Biochemist: The target is competence protein TfoX, or possibly one domain of it: MKLSELPNIGKTLEQKLLNAGITSHEQLSETGAENTFLRLEIEDESACYNMLCALEGAIQGIRWHQLSKERKDELKEFLRLKRM

The starting binder is a nanobody, numbered sequentially along its chain: QVQLVETGGGLVQTGGSLRLSCKASGRGFEIDIAGWFRQAPGKERDFVAKILWSGSGTTYADSVKGRFTISRDNASNMVYLLMNNLKPEDTAVYYCAALVEGPDSEGNQRWKVYWGQGTQVTVSS

Predicted structure:
């Protein structure tokens, strides 16, 4: 199954994941959203949160807006501490 | 599960010093980043300082640079905040925070921030 067939992952993000050595849903799930995001080295702060949510949703098999508030808050706190 | 407990707060005069301590305890955890935040009455919680657990870097809010020093002790899982030249504006509840990486209850890699209960620092004129 191609990464771009997962929710929230388009062709551009799929190519970034492939370039970072992530080639399957299983590998994406094992790596996790936070570690995958760190591997991609995205600098735009607003795009960083959106990408984190996209990755997490893809791992769970849901659209990013369906993520729980608790998980969204965890991703925000992760990003805040990592980027400050 | 990780628990953070702050100590060392109290009442101090302007120009004085305090050292806050934060003990992280629990099972099977690895700290990646630790930090201090503070919240004055009626205000939002503000960043104060953070330290990379590797020891490779520290970051400070502009309002505390040159006055506060964050440090950590890997062996004891302690985080410290040395506060010098304290001002009334530094009056707040100070919270310790830690970003921890590890498997969740289902074995998936997860990053989570834990918070302490806070310790009051009051700086009198």
């Amino acid at each position: 199954m191609k990464l771009s067939e997962l929710p929230n992952i388009g062709k551009t993000l799929e190519q970034k994941l492939l370039n970072a050595g992530i080639t399957s849903h299983e590998q994406l799930s094992e790596t996790g959203a936070e570690n995958t995001f760190l591997r991609l080295e995205i600098e735009d702060e607003s795009a960083c949160y959106n990408m984190l949510c996209a990755l997490e949703g893809a791992i769970q098999g849901i659209r990013w807006h369906q993520l729980s508030k608790e998980r969204k808050d965890e991703l925000k706190e992760f990003l805040r501490l990592k980027r400050m | 599960q990780v628990q953070l407990v702050e100590t060392g707060g109290g009442l101090v005069q302007t120009g004085g010093s305090l050292r806050l301590s934060c003990k992280a305890s629990g099972r099977g955890f690895e700290i990646d980043i630790a930090g201090w935040f503070r919240q004055a009455p009626g205000k939002e919680r503000d960043f104060v300082a953070k330290i990379l657990w590797s020891g490779s870097g520290t970051t400070y809010a502009d309002s505390v640079k040159g006055r506060f020093t964050i440090s950590r002790d890997n062996a004891s899982n302690m985080v410290y905040l040395l506060m010098n030249n304290l001002k009334p504006e530094d009056t707040a509840v100070y919270y310790c925070a830690a970003l921890v990486e590890g498997p969740d209850s289902e074995g998936n890699q997860r990053w989570k921030v834990y918070w302490g209960q806070g310790t009051q620092v009051t700086v009198s004129s």

Where do they meet?

Structural biologist: On a mostly helical surface of the target, including E34, N35 and the stretch from R71 to the terminal M84. All structures and outcomes here are model predictions, untested by experiment.

Biochemist: What does the binder substitution L52E do to affinity?

Structural biologist: It raises predicted affinity, and this design becomes the current lead. Neither side chain at this CDR2 position touches the target steadily, and the binder's F37 loses its packing against target R80, so the contacts don't explain the gain.

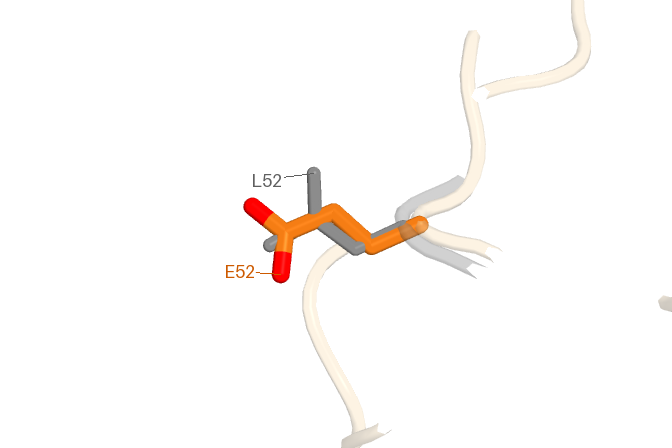
L52E, with no target residue near enough to draw; close-ups show the old side chain in gray, the new in orange and target residues in blue. Dashes in these pictures mark polar contacts in a single prediction; a bond that most other predictions lack is treated as absent in the text.

Biochemist: Is R110K, in CDR3, bad news for binding?

Structural biologist: Yes, predicted binding falls sharply, so we keep arginine. It forms salt bridges with target E56 and E74 and rests against R71 despite their like charges. With lysine, no reliable complex emerges. Charge alone seems insufficient; arginine's reach and broad guanidinium group may matter.

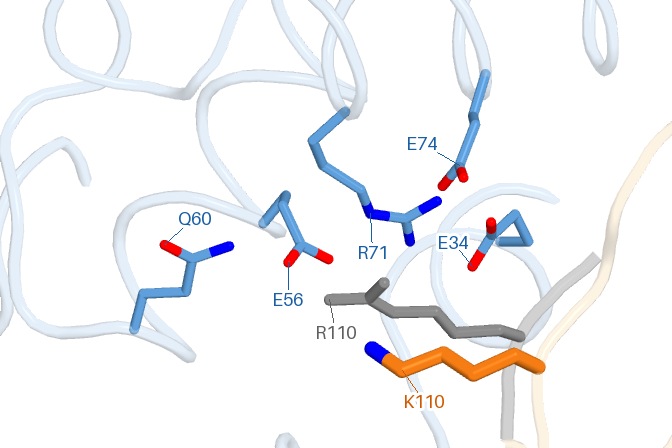
R110K laid onto the lead's pose, with target E34, E56, Q60, R71 and E74.

Biochemist: How would N108L with W111E change the interaction?

Structural biologist: They would weaken it greatly in the model, and both are dropped. In CDR3, N108 only grazes target S29 and E30, whereas W111 lies against E34, N35, L38, F78 and K82 and hydrogen-bonds to N35. The variant has no dependable pose. Swapping that ring for an acid near target E34 is a plausible cause, though neither substitution is isolated.

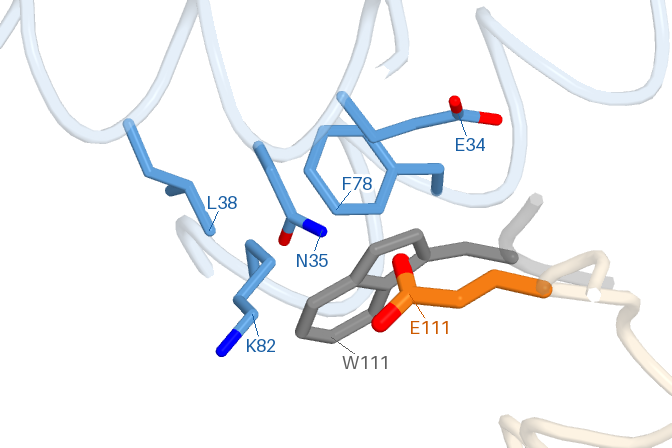
W111E laid onto the lead's pose, with target E34, N35, L38, F78 and K82.

Biochemist: What does V113T do to affinity?

Structural biologist: Predicted affinity rises, giving a new lead. Like valine, threonine at this CDR3 position touches target E77 and L81, and its hydroxyl may suit that partly polar spot. Elsewhere in the loop, N108 settles against target S29 and E30, and Q109 gains a backbone-to-backbone hydrogen bond with E30, so the benefit could be indirect.

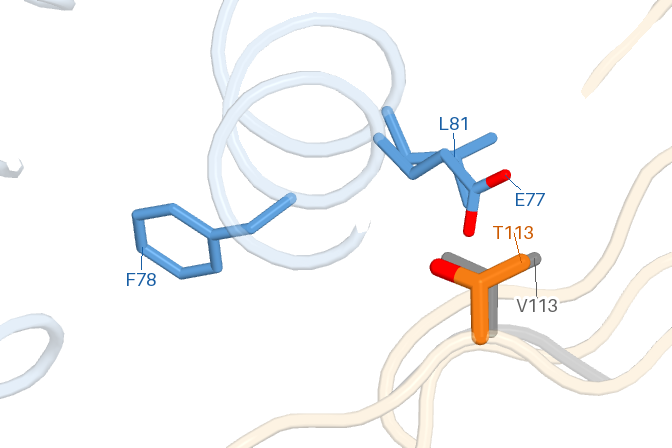
V113T with target E77, F78 and L81.

Biochemist: Are I33L and W111F together bad news?

Structural biologist: No, they're good news for predicted binding, and both join the lead. In CDR1, L33 keeps isoleucine's contacts with target L81 and K82. F111 retains packing against E34, N35 and F78 and a backbone hydrogen bond to E34, but gives up L38, K82 and the hydrogen bond to N35.

The binder's R110 regains a salt bridge to E56, while N108 and Q109 let go of E30. A smaller aromatic ring appears sufficient, but I can't divide the credit between the substitutions.

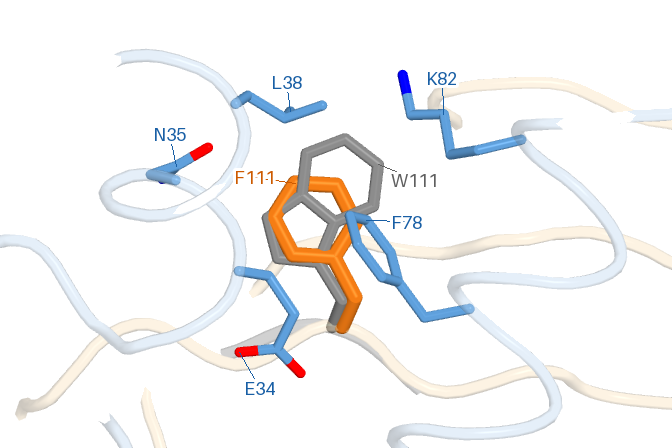
W111F with target E34, N35, L38, F78 and K82.

Biochemist: How would K50L, in CDR2, change the interaction?

Structural biologist: It is expected to weaken it greatly, so lysine stays. K50 hydrogen-bonds to the backbone of target L81 and M84 and leans on M84. Leucine's side chain cannot donate such bonds, and the binder adopts a different pose, with L50 against target L38 and I42. Lysine probably helps fix the binder's orientation.

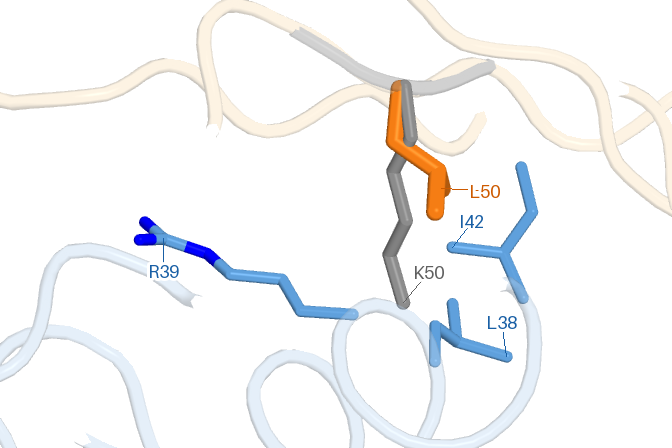
K50L with the old binder laid onto the new pose, beside target L38, R39 and I42.

Biochemist: What do T59A and K112Y do to affinity?

Structural biologist: They lower it sharply in the prediction, and neither is kept. T59 in CDR2 just brushes target M84, while K112 in CDR3 lies against E74. The variant finds no convincing placement. Losing a positive charge beside that acid could hurt, but T59A may contribute too.

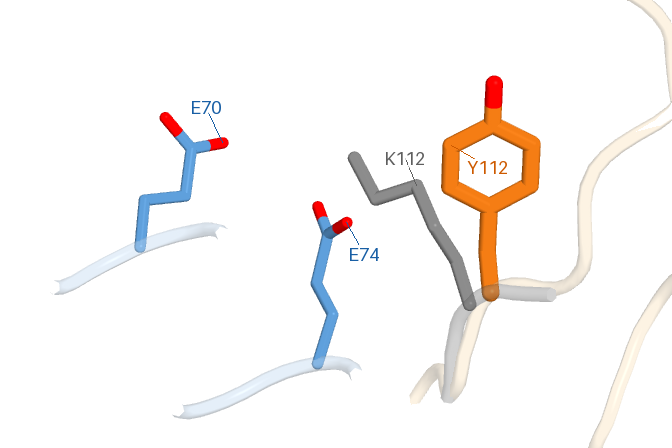
K112Y laid onto the lead's pose, with target E70 and E74.

Biochemist: Is F111Q bad news?

Structural biologist: Yes, it brings a large predicted loss, and the lead stands. Phenylalanine sits against target E34, N35 and F78; glutamine merely skims R80 in a shifted pose. The binder's D32 and L33 lose target K82, and K50 loses its hydrogen bond to L81. The ring seems to help seat the whole interface.

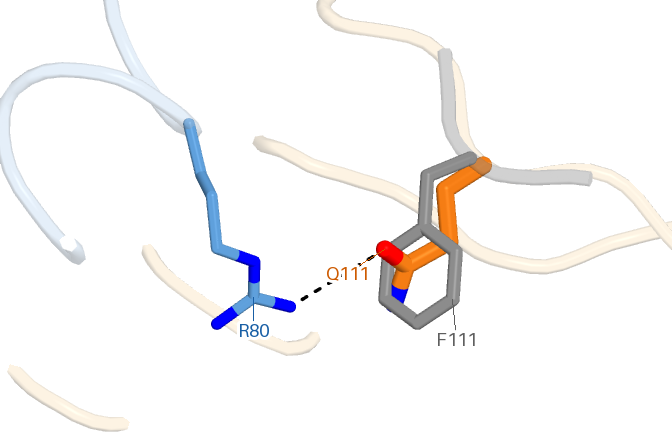
F111Q with the old binder laid onto the new pose, beside target R80.

Biochemist: How would L99I with N108Y change the interaction?

Structural biologist: Modelled binding becomes far weaker, so both are discarded. In CDR3, L99 nestles against target F78, L81 and K82, and N108 touches S29. No trustworthy pose remains. Isoleucine's branching near the backbone might fit poorly, or tyrosine might be too bulky; the pair can't tell us which.

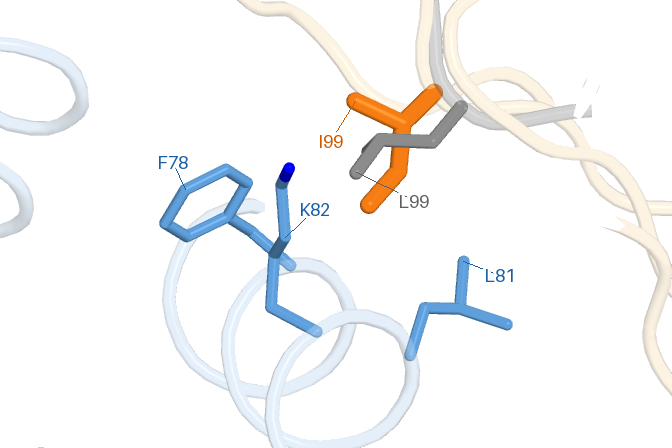
L99I with target F78, L81 and K82.

Biochemist: What does F111L do to affinity?

Structural biologist: It lowers predicted affinity greatly, so phenylalanine remains. Leucine still touches target E34 and N35 but loses F78 and the backbone hydrogen bond to E34. The binder's L99, E101 and N108 also lose their respective contacts with L81, N35 and S29.

New contacts from binder F37 and R45 to target R80, and from R110 to S29, don't compensate. I infer that position 111 needs an aromatic ring beyond mere hydrophobicity.

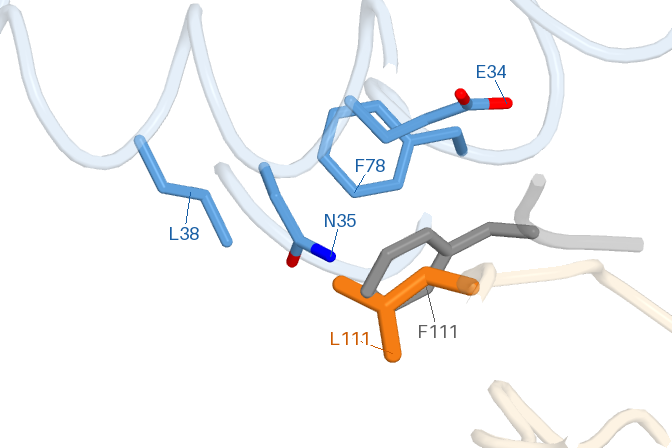
F111L with target E34, N35, L38 and F78.

Biochemist: Is K50D combined with R110K bad news?

Structural biologist: Yes, computed binding is far worse, and the lead is unchanged. The pair removes both the lysine that bonds to the target's L81 and M84 backbone and the arginine that bridges E56 and E74, leaving no reliable pose. R110K alone is damaging in an earlier lead, so this says little about K50D itself.

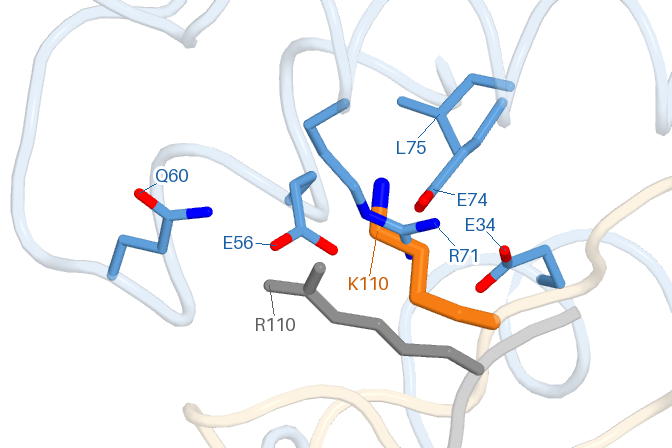
R110K laid onto the lead's pose, with target E34, E56, Q60, R71, E74 and L75.

Biochemist: How would T59A with R110S change the interaction?

Structural biologist: The model has it weakening greatly, with no settled complex, so neither is adopted. Serine is too short and lacks the charge to replace arginine's salt bridges to target E56 and E74. That seems likelier to matter than T59's faint touch on M84, although T59A is never seen alone.

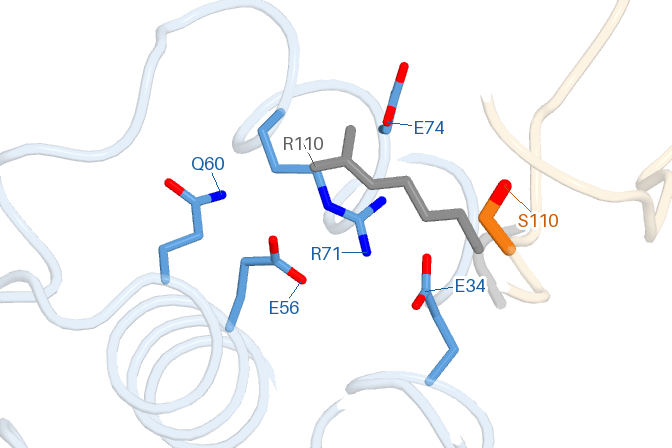
R110S laid onto the lead's pose, with target E34, E56, Q60, R71 and E74.

Biochemist: What do K50F and T113K do to affinity?

Structural biologist: Predicted affinity drops steeply, and we keep the current lead. Phenylalanine cannot make K50's hydrogen bonds to the target backbone, and a long, charged lysine replaces the compact T113 against target L81. Either could explain why the binder can no longer be placed reliably.

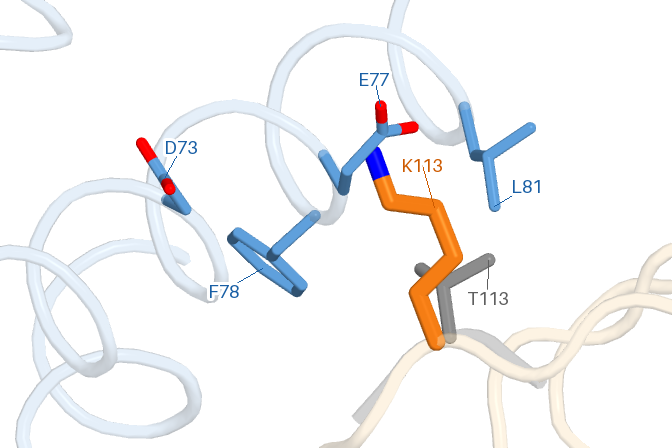
T113K laid onto the lead's pose, with target D73, E77, F78 and L81.

Biochemist: Is D32E, in CDR1, bad news?

Structural biologist: No, neither good nor bad: predicted binding is about the same, and D32 stays. Both acids form a salt bridge with target K82, whose flexible side chain presumably accommodates the extra length.

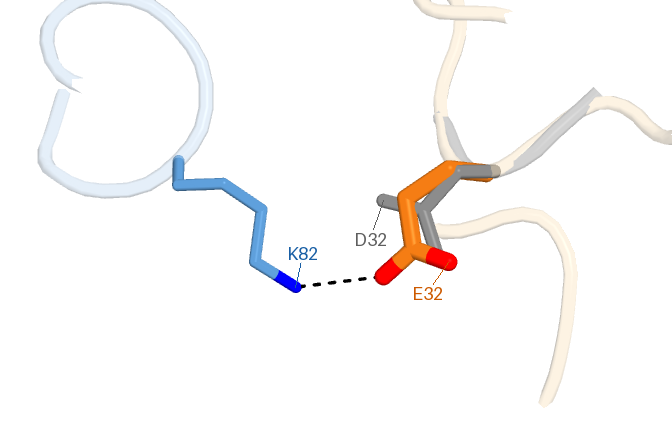
D32E with target K82.

Biochemist: How would K50D alone change the interaction?

Structural biologist: It would weaken it severely in the model, so it is rejected. Lysine's hydrogen bonds to the backbone of target L81 and M84 give way to no dependable pose at all. Backbone carbonyls near a helix end favor a positive donor, and aspartate is short and negative. Together with leucine's result, this suggests a need for that donor.

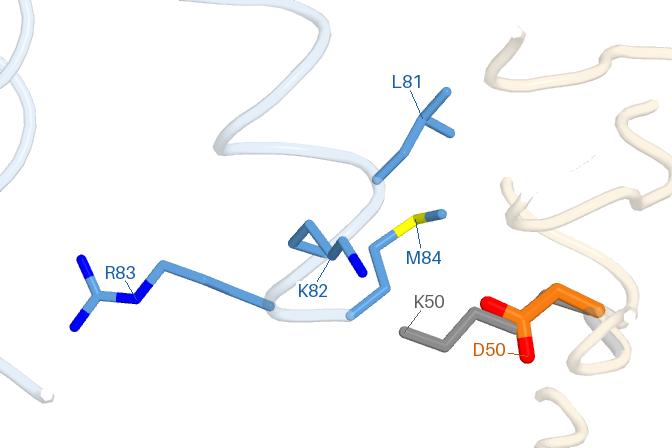
K50D laid onto the lead's pose, with target L81, K82, R83 and M84.

Biochemist: What do D32T and L99W do to affinity?

Structural biologist: They lower it greatly, by prediction, and neither carries forward. Threonine cannot form D32's salt bridge with target K82, and tryptophan may crowd the space leucine fills against F78, L81 and K82. With both changed and no credible pose, the cause stays unresolved.

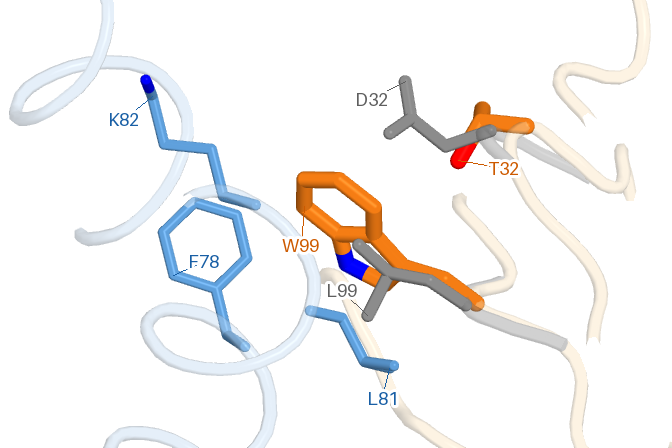
L99W and D32T with target F78, L81 and K82.

Biochemist: Are A34M and Q109P bad news?

Structural biologist: No, they're good news for predicted binding, and both enter the lead. The binder's position 34, in CDR1, has no lasting target contact before or after. In CDR3, Q109 only skims the target around S29 to N35, whereas proline packs against E30 and T31.

The gain comes despite losing the binder's L33 contact with K82, K50 packing against M84 and R110 salt bridge to E74. Proline may stiffen the loop helpfully, but methionine could also contribute from within the nanobody.

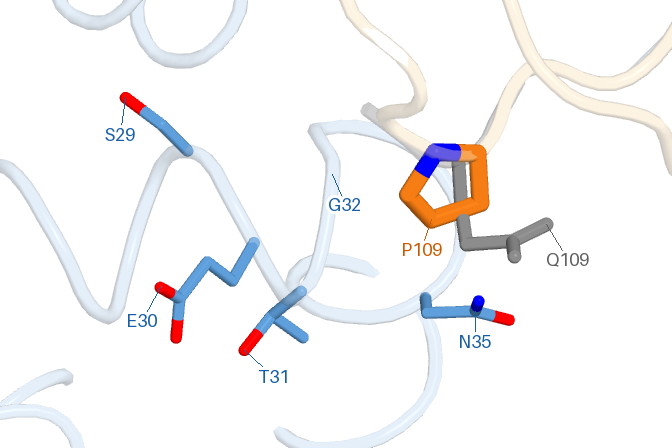
Q109P with target S29, E30, T31, G32 and N35.

Biochemist: Which design is best overall?

Structural biologist: That last one, carrying I33L, A34M, L52E, Q109P, W111F and V113T. Its interface is confidently modelled, and it is predicted to bind far better than the start: QVQLVETGGGLVQTGGSLRLSCKASGRGFEIDLMGWFRQAPGKERDFVAKIEWSGSGTTYADSVKGRFTISRDNASNMVYLLMNNLKPEDTAVYYCAALVEGPDSEGNPRFKTYWGQGTQVTVSS

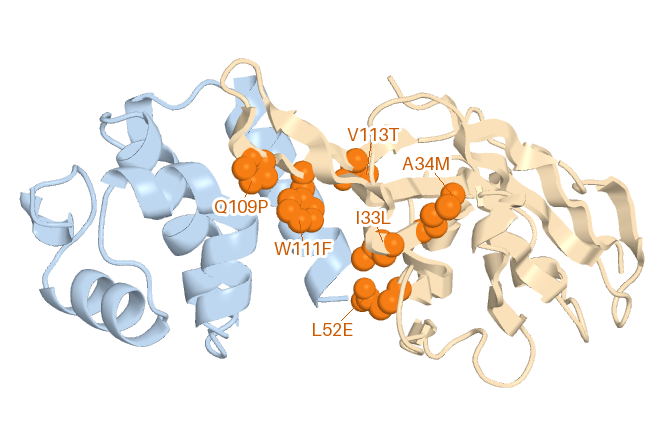
The final complex, with the target pale blue, the binder pale orange and side chains that differ from the start as orange spheres.

Biochemist: So what does this target want from a binder?

Structural biologist: The predictions favor an aromatic ring at binder position 111 against target E34, N35 and F78, lysine at 50 bonding to the backbone from L81 to M84, and arginine at 110 reaching E56. At 32, either acid pairs with target K82, and at 113 threonine is preferred to valine beside E77 and L81.

Less certainly, they favor leucine at 99 against target F78 and L81, lysine at 112 beside E74, and proline at 109 against E30 and T31, since those positions change only in pairs. The binder's L33, F37 and F47 complete the hydrophobic cover over target L81 and M84.

They argue against nonaromatic residues at 111, hydrophobic or acidic residues at 50, and shortening R110, even to a lysine that keeps its charge.